The target is acyl carrier protein from Actinomycetes.

Target sequence: MDALMNQSAALRFVAEAVEEVAGIPAEEVEPGKSLVDDLGIDSLSMVEIAFTLQRQAGDEIPDEELATITTVQDLVDLVRERVEHSQ

Starting binder sequence: SLALEDLSDEEMQEVGYILLRILARKLRARIRRILRELYFGEEDEELAEEEEAADAIVEEILGSLNKKNRRKAKRIVRRIERAMEKALIARVLN

Folding the sequences together gives this model.
């Protein structure tokens, strides 16, 4: 149950960050979407989104980890993992 | 303790976020300016002014901080610039 709530909360954080940085409506930011191919998020926007989410995650996100991010769900997973450790 | 913590960690993160937005906007303006010059042979004064305005705002923010907070903010600026440079290189190679 907590995992489902954490998924929804993390998706909200991600969708809000994506909307703030890239101007994409939060409701279009769905877990299965590719950030580049589906949402058209460029490399600089990816950096901006990652730093924006770092505020909520509590820790710096390594460049290597950013390089593996391709989908909205990848960002959601990142947020959920980092929030758990920032507790 | 006050001398070491004029800004809280939370406040410093907010400064970092503000710097992030300004630097991203500056870099986008610079890339557009370079591309327009490269492909169309035209200088875009509005983009140049945007870059200069961003530099002025960053300098104003840094100048408003005490020495310790300014050092932290400069470190954040370097992290942001490095991350953006890496992202641009990856895009060019891909």
């Amino acid at each position: 149950m907590d995992a489902l709530m954490n998924q929804s909360a993390a998706l909200r954080f991600v969708a809000e960050a994506v909307e703030e940085v890239a101007g994409i409506p939060a409701e279009e930011v769905e877990p299965g979407k590719s950030l580049v191919d589906d949402l058209g998020i460029d490399s600089l926007s990816m950096v901006e989104i990652a730093f924006t989410l770092q505020r909520q995650a509590g820790d710096e996100i390594p460049d290597e980890e950013l390089a593996t991010i391709t989908t909205v769900q990848d960002l959601v997973d990142l947020v959920r993992e980092r929030v758990e450790h920032s507790q | 303790s006050l001398a070491l913590e004029d800004l809280s960690d939370e406040e410093m993160q907010e400064v970092g976020y503000i710097l992030l937005r300004i630097l991203a906007r500056k870099l986008r303006a610079r890339i557009r300016r370079i591309l327009r010059e490269l492909y169309f042979g035209e200088e875009d004064e509005e983009l140049a002014e945007e870059e200069e305005a961003a530099d002025a705002i960053v300098e104003e923010i840094l100048g408003s901080l005490n020495k310790k907070n300014r050092r932290k903010a400069k470190r954040i600026v370097r992290r942001i610039e490095r991350a953006m440079e890496k992202a641009l290189i990856a895009r060019v190679l891909n």

All structures and outcomes here are computed predictions, not laboratory measurements.

Trial 1. Would changing the starting binder's arginine 28 to valine be expected to raise or lower binding?

Prediction: Lower it, most likely. Neither version of this helix 1 position gives a reliable model of the complex, so contacts cannot explain the result. The starting design remains the parent, meaning the best design so far, on which the next trial builds.

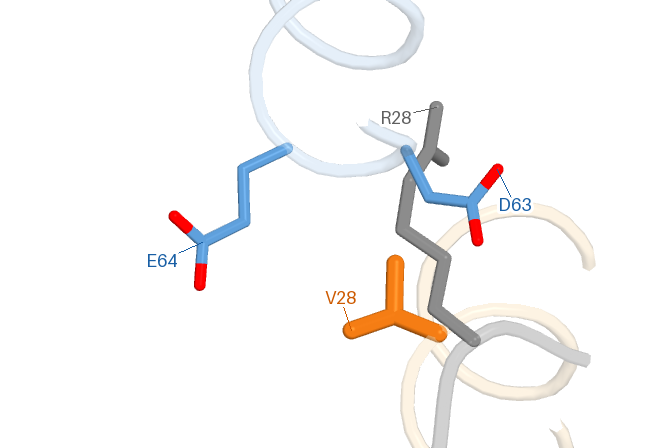
Arginine 28 to valine with target Asp63 and Glu64, the old binder overlaid on the new pose (old side chain gray, new orange, target residues blue). Only one of the repeated predictions is pictured each time, with dashes for its possible hydrogen bonds; the text goes by what most predictions agree on, which may be fewer bonds.

Trial 2. Is changing glutamate 14 to aspartate and arginine 91 to aspartate likely to strengthen binding?

Prediction: Yes, likely. The binder now takes up a defined position. Its Asp14, in helix 1, forms a salt bridge with target Arg55, and Asp91, in helix 3, hydrogen-bonds to target Ser43. Either change could be responsible, and both are carried forward.

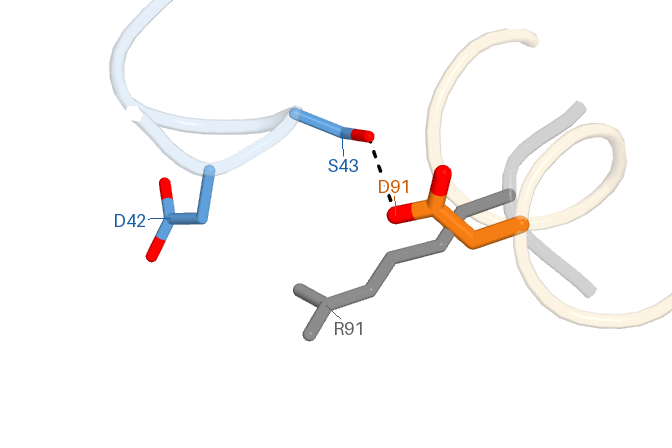
Arginine 91 to aspartate, with target Asp42 and Ser43.

Trial 3. Is changing tyrosine 17 to glutamine and leucine 27 to phenylalanine good or bad news for binding?

Prediction: Very good news, with a large computed gain. In helix 1, Gln17 trades tyrosine's hydrogen bond to target Glu20 for one to the backbone of target Phe51, still resting against Thr52 and Arg55. Phe27 touches target Leu44 as leucine does, and binder Ile31 and Ala87 now join it. A slimmer residue at 17 and a broader one at 27 may seat the helices better. Both changes enter the parent.

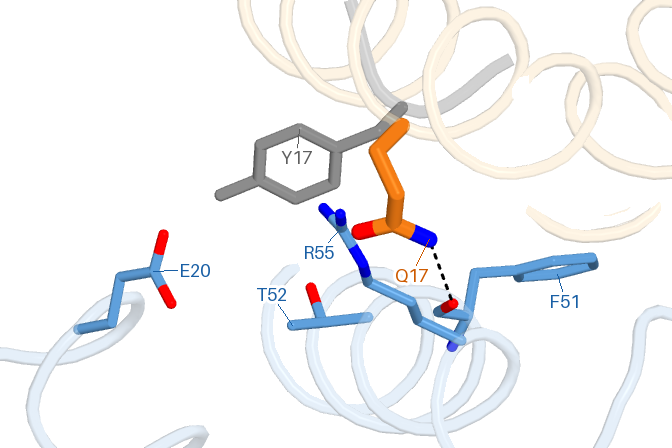
Tyrosine 17 to glutamine, with target Glu20, Phe51, Thr52 and Arg55.

Trial 4. Which word describes the expected effect on binding of changing glutamine 17 to arginine and alanine 83 to lysine?

Prediction: Decline. Arg17 loses the backbone hydrogen bond and brings positive charge close to target Arg55. In helix 3, Lys83 gains salt bridges to target Glu60 and Asp63, but binder Arg82 loses its own to Asp63. Repulsion at 17 may outweigh the new pairings.

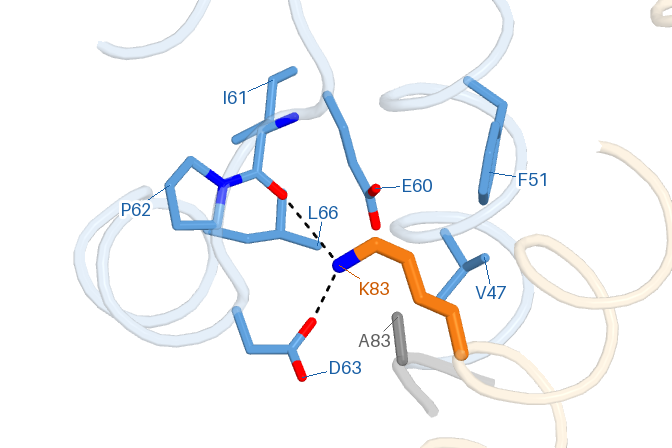
Alanine 83 to lysine, with target Val47, Phe51, Glu60, Ile61 and Asp63.

Trial 5. Does changing leucine 20 to asparagine and methionine 84 to leucine make a weaker or a stronger binder?

Prediction: Much weaker, as modelled. Asn20, in helix 1, still lies against target Glu48 and Phe51, but a polar amide probably suits the aromatic ring less than leucine does. Leu84, in helix 3, keeps methionine's contact with target Val47 but loses Leu44, and binder Ala83 and Ala87 also lose some packing.

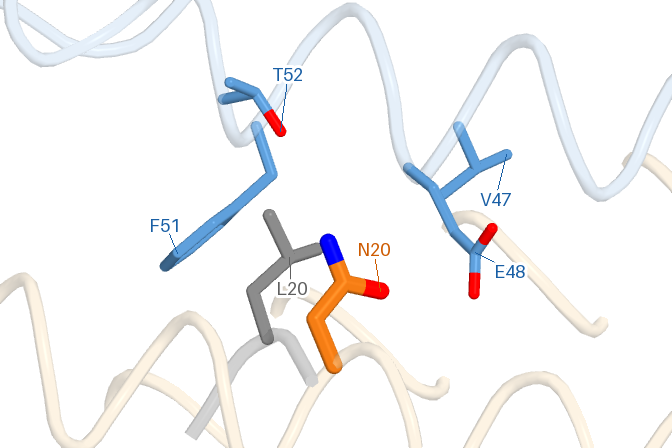
Leucine 20 to asparagine, with target Val47, Glu48, Phe51 and Thr52.

Trial 6. Relative to the parent, would changing aspartate 91 to glutamate raise or lower binding?

Prediction: Neither; binding is expected to stay about the same. Glu91 keeps the hydrogen bonds to the side chain and backbone of target Ser43, while losing that to the Leu44 backbone. Both acids sit near the like-charged target Asp42. Holding Ser43 seems sufficient, and Asp91 stays.

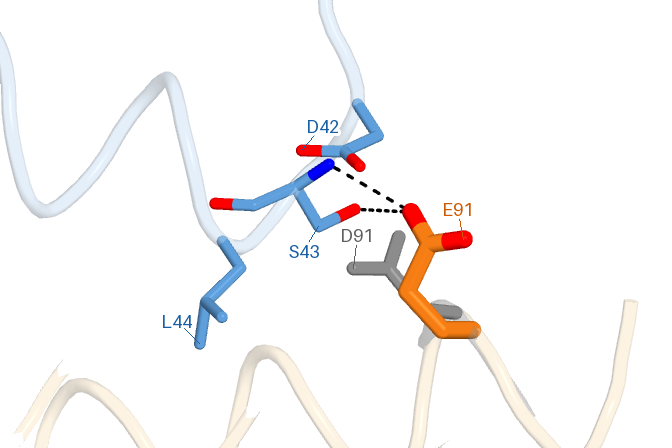
Aspartate 91 to glutamate, with target Asp42, Ser43 and Leu44.

Trial 7. Is changing isoleucine 31 to lysine likely to strengthen binding?

Prediction: Yes, a gain is expected. Lys31, in helix 1, preserves isoleucine's contact with target Leu44 and adds a salt bridge to Asp42. A hydrocarbon stem with a charged tip plausibly suits this spot, where a nonpolar residue adjoins an acid. Binder Arg21 and Arg79 also gain salt bridges, to target Glu48 and Glu60 respectively. Lys31 joins the parent.

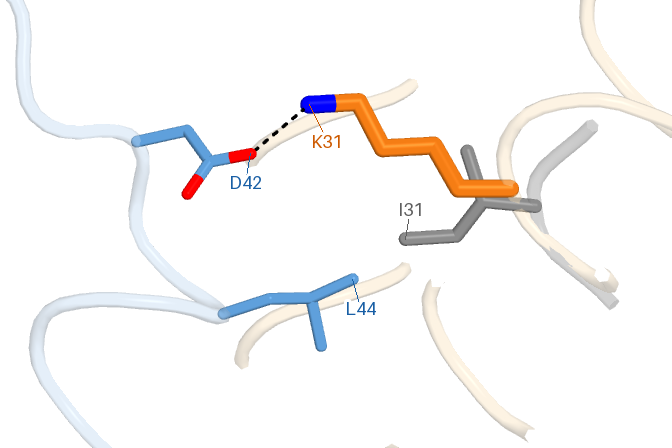
Isoleucine 31 to lysine, with target Asp42 and Leu44.

Trial 8. What effect on binding is expected from changing aspartate 14 to asparagine and methionine 84 to leucine?

Prediction: None. Asn14 gives up the salt bridge to target Arg55, which therefore seems dispensable. Leu84 loses target Glu48 but keeps Leu44 and Val47. Its tolerance here points to Asn20 as the likelier problem in trial 5, although the parents differ. Neither change is kept.

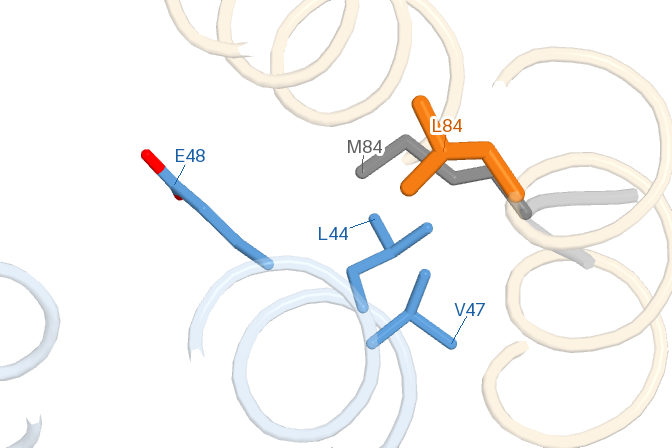
Methionine 84 to leucine, with target Leu44, Val47 and Glu48.

Trial 9. Is changing leucine 19 to methionine and alanine 83 to isoleucine good or bad news for binding?

Prediction: Neither, in the model. Position 19, in helix 1, makes no lasting target contact with either side chain. Ile83 meets target Val47 and Phe51 just as alanine does, so its extra bulk apparently adds little. The parent stands.

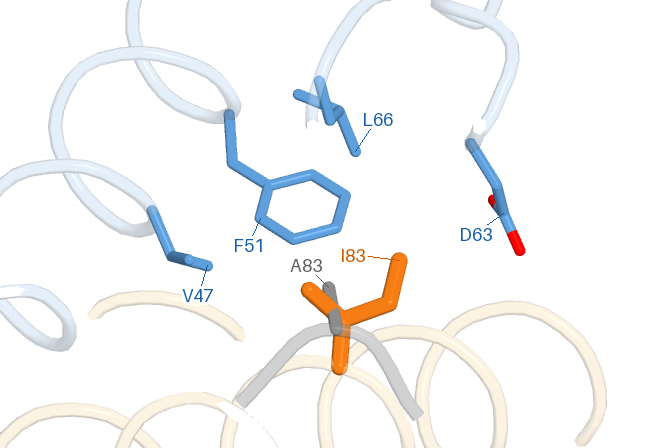
Alanine 83 to isoleucine, with target Val47, Phe51, Asp63 and Leu66.

Trial 10. Does changing isoleucine 80 to methionine and alanine 83 to methionine make a weaker or a stronger binder?

Prediction: About equivalent, as computed. Position 80, in helix 3, touches target Phe51 either way. Met83 keeps Phe51 and reaches target Asp63 and Leu66 but leaves Val47, while binder Met84 loses Val47 and Glu48. Gains and losses may cancel, and the parent is retained.

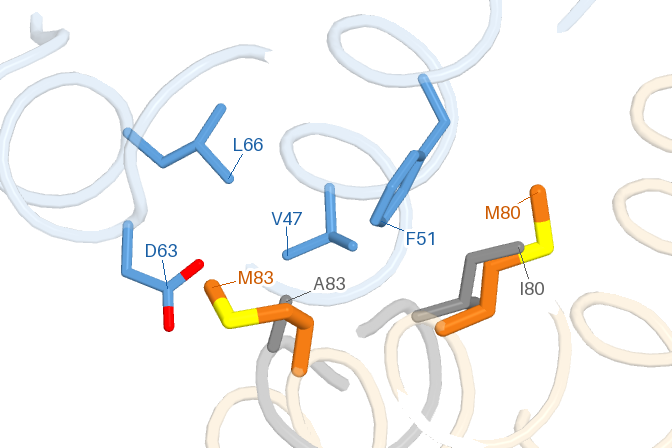
Alanine 83 to methionine and isoleucine 80 to methionine, with target Val47, Phe51, Asp63 and Leu66.

Trial 11. Would changing phenylalanine 27 to tyrosine and methionine 84 to phenylalanine raise or lower binding?

Prediction: Neither; modelled binding hardly moves. Tyr27 stays against target Leu44, and Phe84 covers target Leu44, Val47 and Glu48 as methionine does. This patch seems to accept several large, mostly nonpolar shapes. Neither change is adopted.

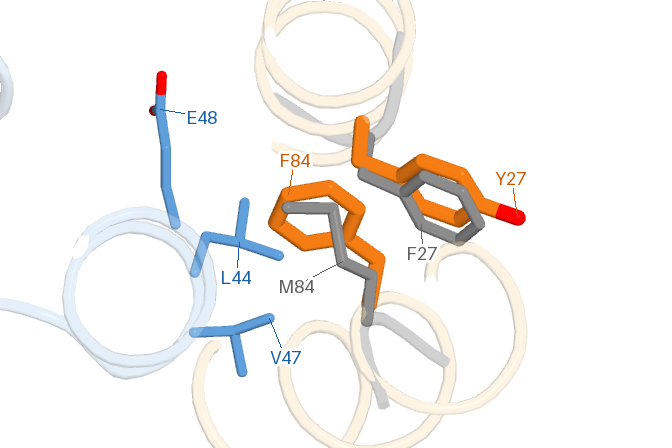
Methionine 84 to phenylalanine and phenylalanine 27 to tyrosine, with target Leu44, Val47 and Glu48.

Trial 12. Is changing isoleucine 80 to methionine and alanine 83 to valine likely to strengthen binding?

Prediction: No, probably neutral. Met80 retains target Phe51, and Val83 adds target Leu66 to alanine's contacts. Binder Met84 again loses Val47 and Glu48, suggesting that Met80, shared with trial 10, nudges it aside. The parent is unchanged.

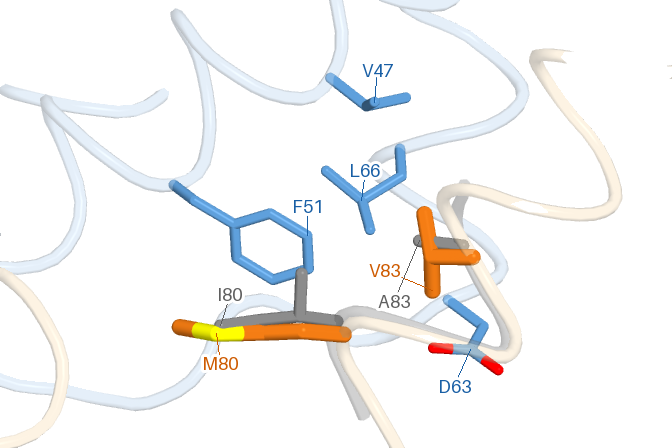
Alanine 83 to valine and isoleucine 80 to methionine, with target Val47, Phe51, Asp63 and Leu66.

Trial 13. Is changing alanine 83 to methionine and methionine 84 to phenylalanine good or bad news for binding?

Prediction: Neither good nor bad. Met83 extends to target Asp63 and Leu66 while keeping Val47 and Phe51, and Phe84 preserves methionine's contacts. The broader packing brings no computed benefit, so it is not carried forward.

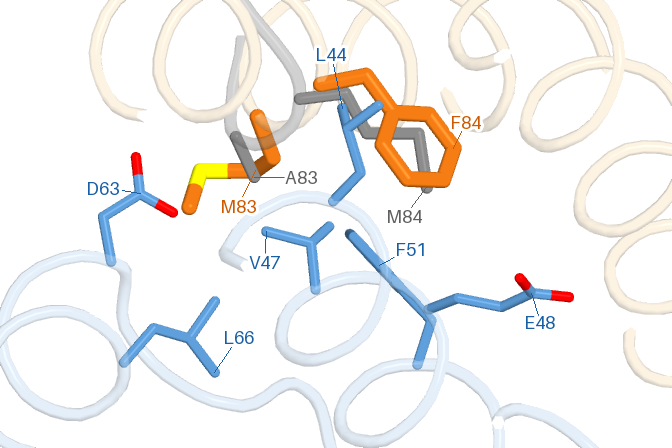
Alanine 83 to methionine and methionine 84 to phenylalanine, with target Leu44, Val47, Phe51 and Leu66.

Trial 14. Does changing leucine 20 to tryptophan and lysine 31 to arginine make a weaker or a stronger binder?

Prediction: A far weaker binder is expected. In the parent, Leu20 rests on target Glu48 and Phe51, and Lys31 pairs with target Asp42; the variant cannot be placed reliably at all. Since arginine preserves the charge, tryptophan's bulk is the likelier cause, though no contacts can confirm it.

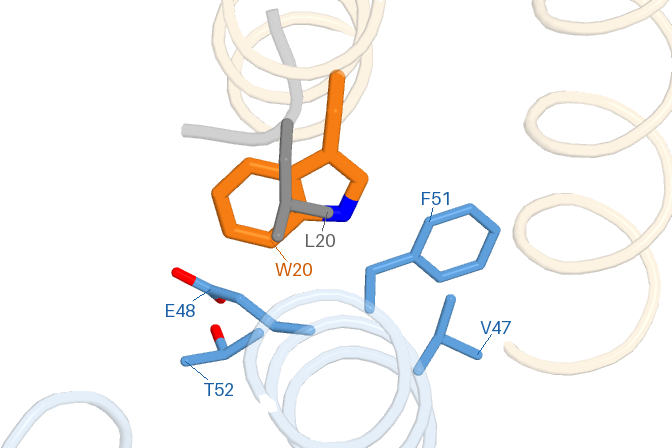
Leucine 20 to tryptophan, with target Val47, Glu48, Phe51 and Thr52.

Trial 15. Would changing leucine 88 to arginine and aspartate 91 to glutamate be expected to raise or lower binding?

Prediction: Lower it, most likely. Position 88, in helix 3, only grazes target Leu44 with either residue, and Glu91 still holds target Ser43 but no longer rests on Asp42. Farther away, binder Gln17 loses its bond to target Phe51, and Arg21 its bonds to Glu48 and Thr52. Glu91 alone is neutral in trial 6, so suspicion falls on Arg88, though its own contacts do not show why.

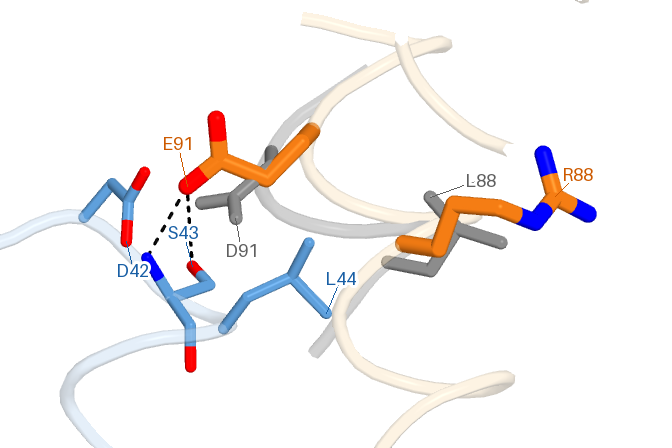
Aspartate 91 to glutamate and leucine 88 to arginine, with target Asp42, Ser43 and Leu44.

Trial 16. Is changing leucine 20 to tryptophan and arginine 79 to phenylalanine likely to strengthen binding?

Prediction: No, modelled binding falls sharply. Phe79, in helix 3, still touches target Phe51 but forfeits arginine's salt bridge to Glu60 and hydrogen bonds to Gln54 and the Ile61 backbone. Trp20 spreads onto target Thr52, while binder Asp14 and Arg21 lose salt bridges. Crowding at 20 and lost polar bonds at 79 may both contribute.

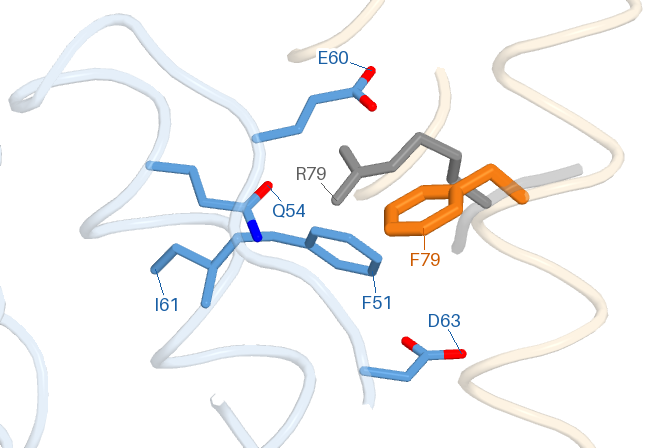
Arginine 79 to phenylalanine, with target Phe51, Gln54, Glu60 and Ile61.

Trial 17. Is changing aspartate 14 to glutamine and alanine 87 to isoleucine good or bad news for binding?

Prediction: Bad news, as computed. Gln14 loses the salt bridge to target Arg55. Ile87, in helix 3, adds target Val47 to alanine's Ser43 and Leu44, while binder Gln17 shifts its hydrogen bond to target Thr52 and Arg21 loses its pairing with Glu48. Because trial 8 tolerates losing the bridge at 14, bulk at 87 may be what unsettles the fit.

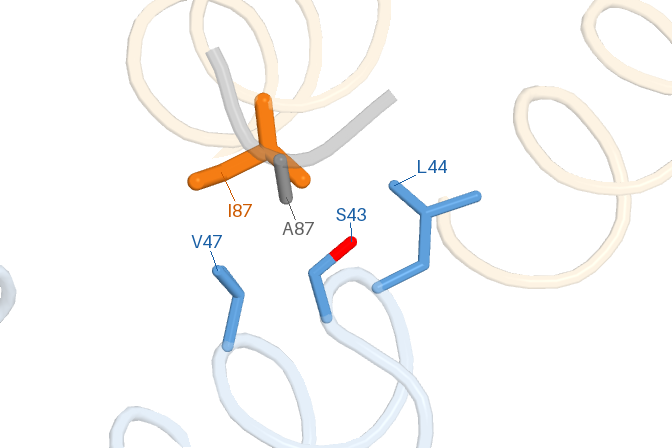
Alanine 87 to isoleucine, with target Ser43, Leu44 and Val47.

Trial 18. Which word describes the expected effect on binding of changing alanine 83 to methionine alone?

Prediction: None. Met83 keeps target Val47 and Phe51 and adds Asp63 and Leu66. There appears to be room for a longer side chain, but little reward for filling it, and Ala83 stays.

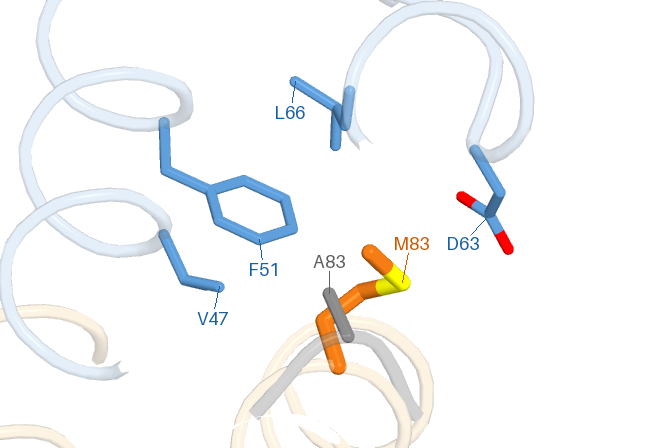
Alanine 83 to methionine, with target Val47, Phe51, Asp63 and Leu66.

The best design overall comes from trial 7 and is predicted to bind far better than the start. It carries glutamate 14 to aspartate, tyrosine 17 to glutamine, leucine 27 to phenylalanine, isoleucine 31 to lysine and arginine 91 to aspartate.

Final sequence: SLALEDLSDEEMQDVGQILLRILARKFRARKRRILRELYFGEEDEELAEEEEAADAIVEEILGSLNKKNRRKAKRIVRRIERAMEKALIADVLN

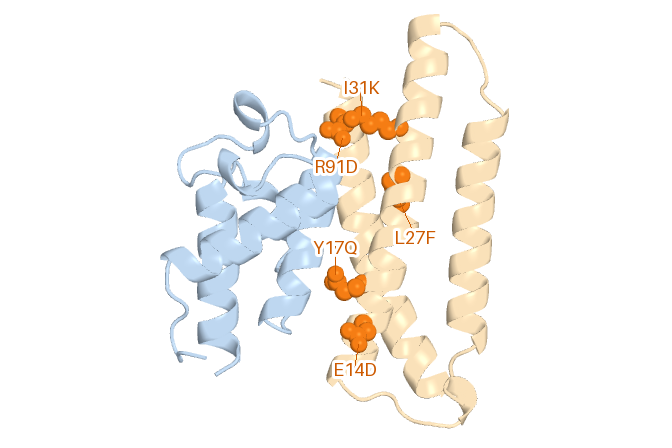
The final complex, with the target pale blue, the binder pale orange and side chains that differ from the start as orange spheres.

The predictions favor a binder whose helices 1 and 3 cover target Leu44, Val47 and Phe51 with nonpolar side chains. That means leucine at binder position 20, an aromatic ring at 27 and probably a small residue at 87. Positions 80, 83 and 84 accept a range of nonpolar residues, with no gain from added bulk.

Around this core, they favor matched polar partners: Lys31 for target Asp42, the only gain traced to a single change; Gln17 for the Phe51 backbone; an acid at 91 for Ser43; and Arg21 and Arg79 for Glu48 and Glu60. Binder Asp14 pairs with target Arg55 but appears optional.

Judging mostly from paired changes, the predictions argue against asparagine or tryptophan at 20, positive charge at 17 beside target Arg55, bulk at 87, arginine at 88, and giving up the polar bonds of Arg79.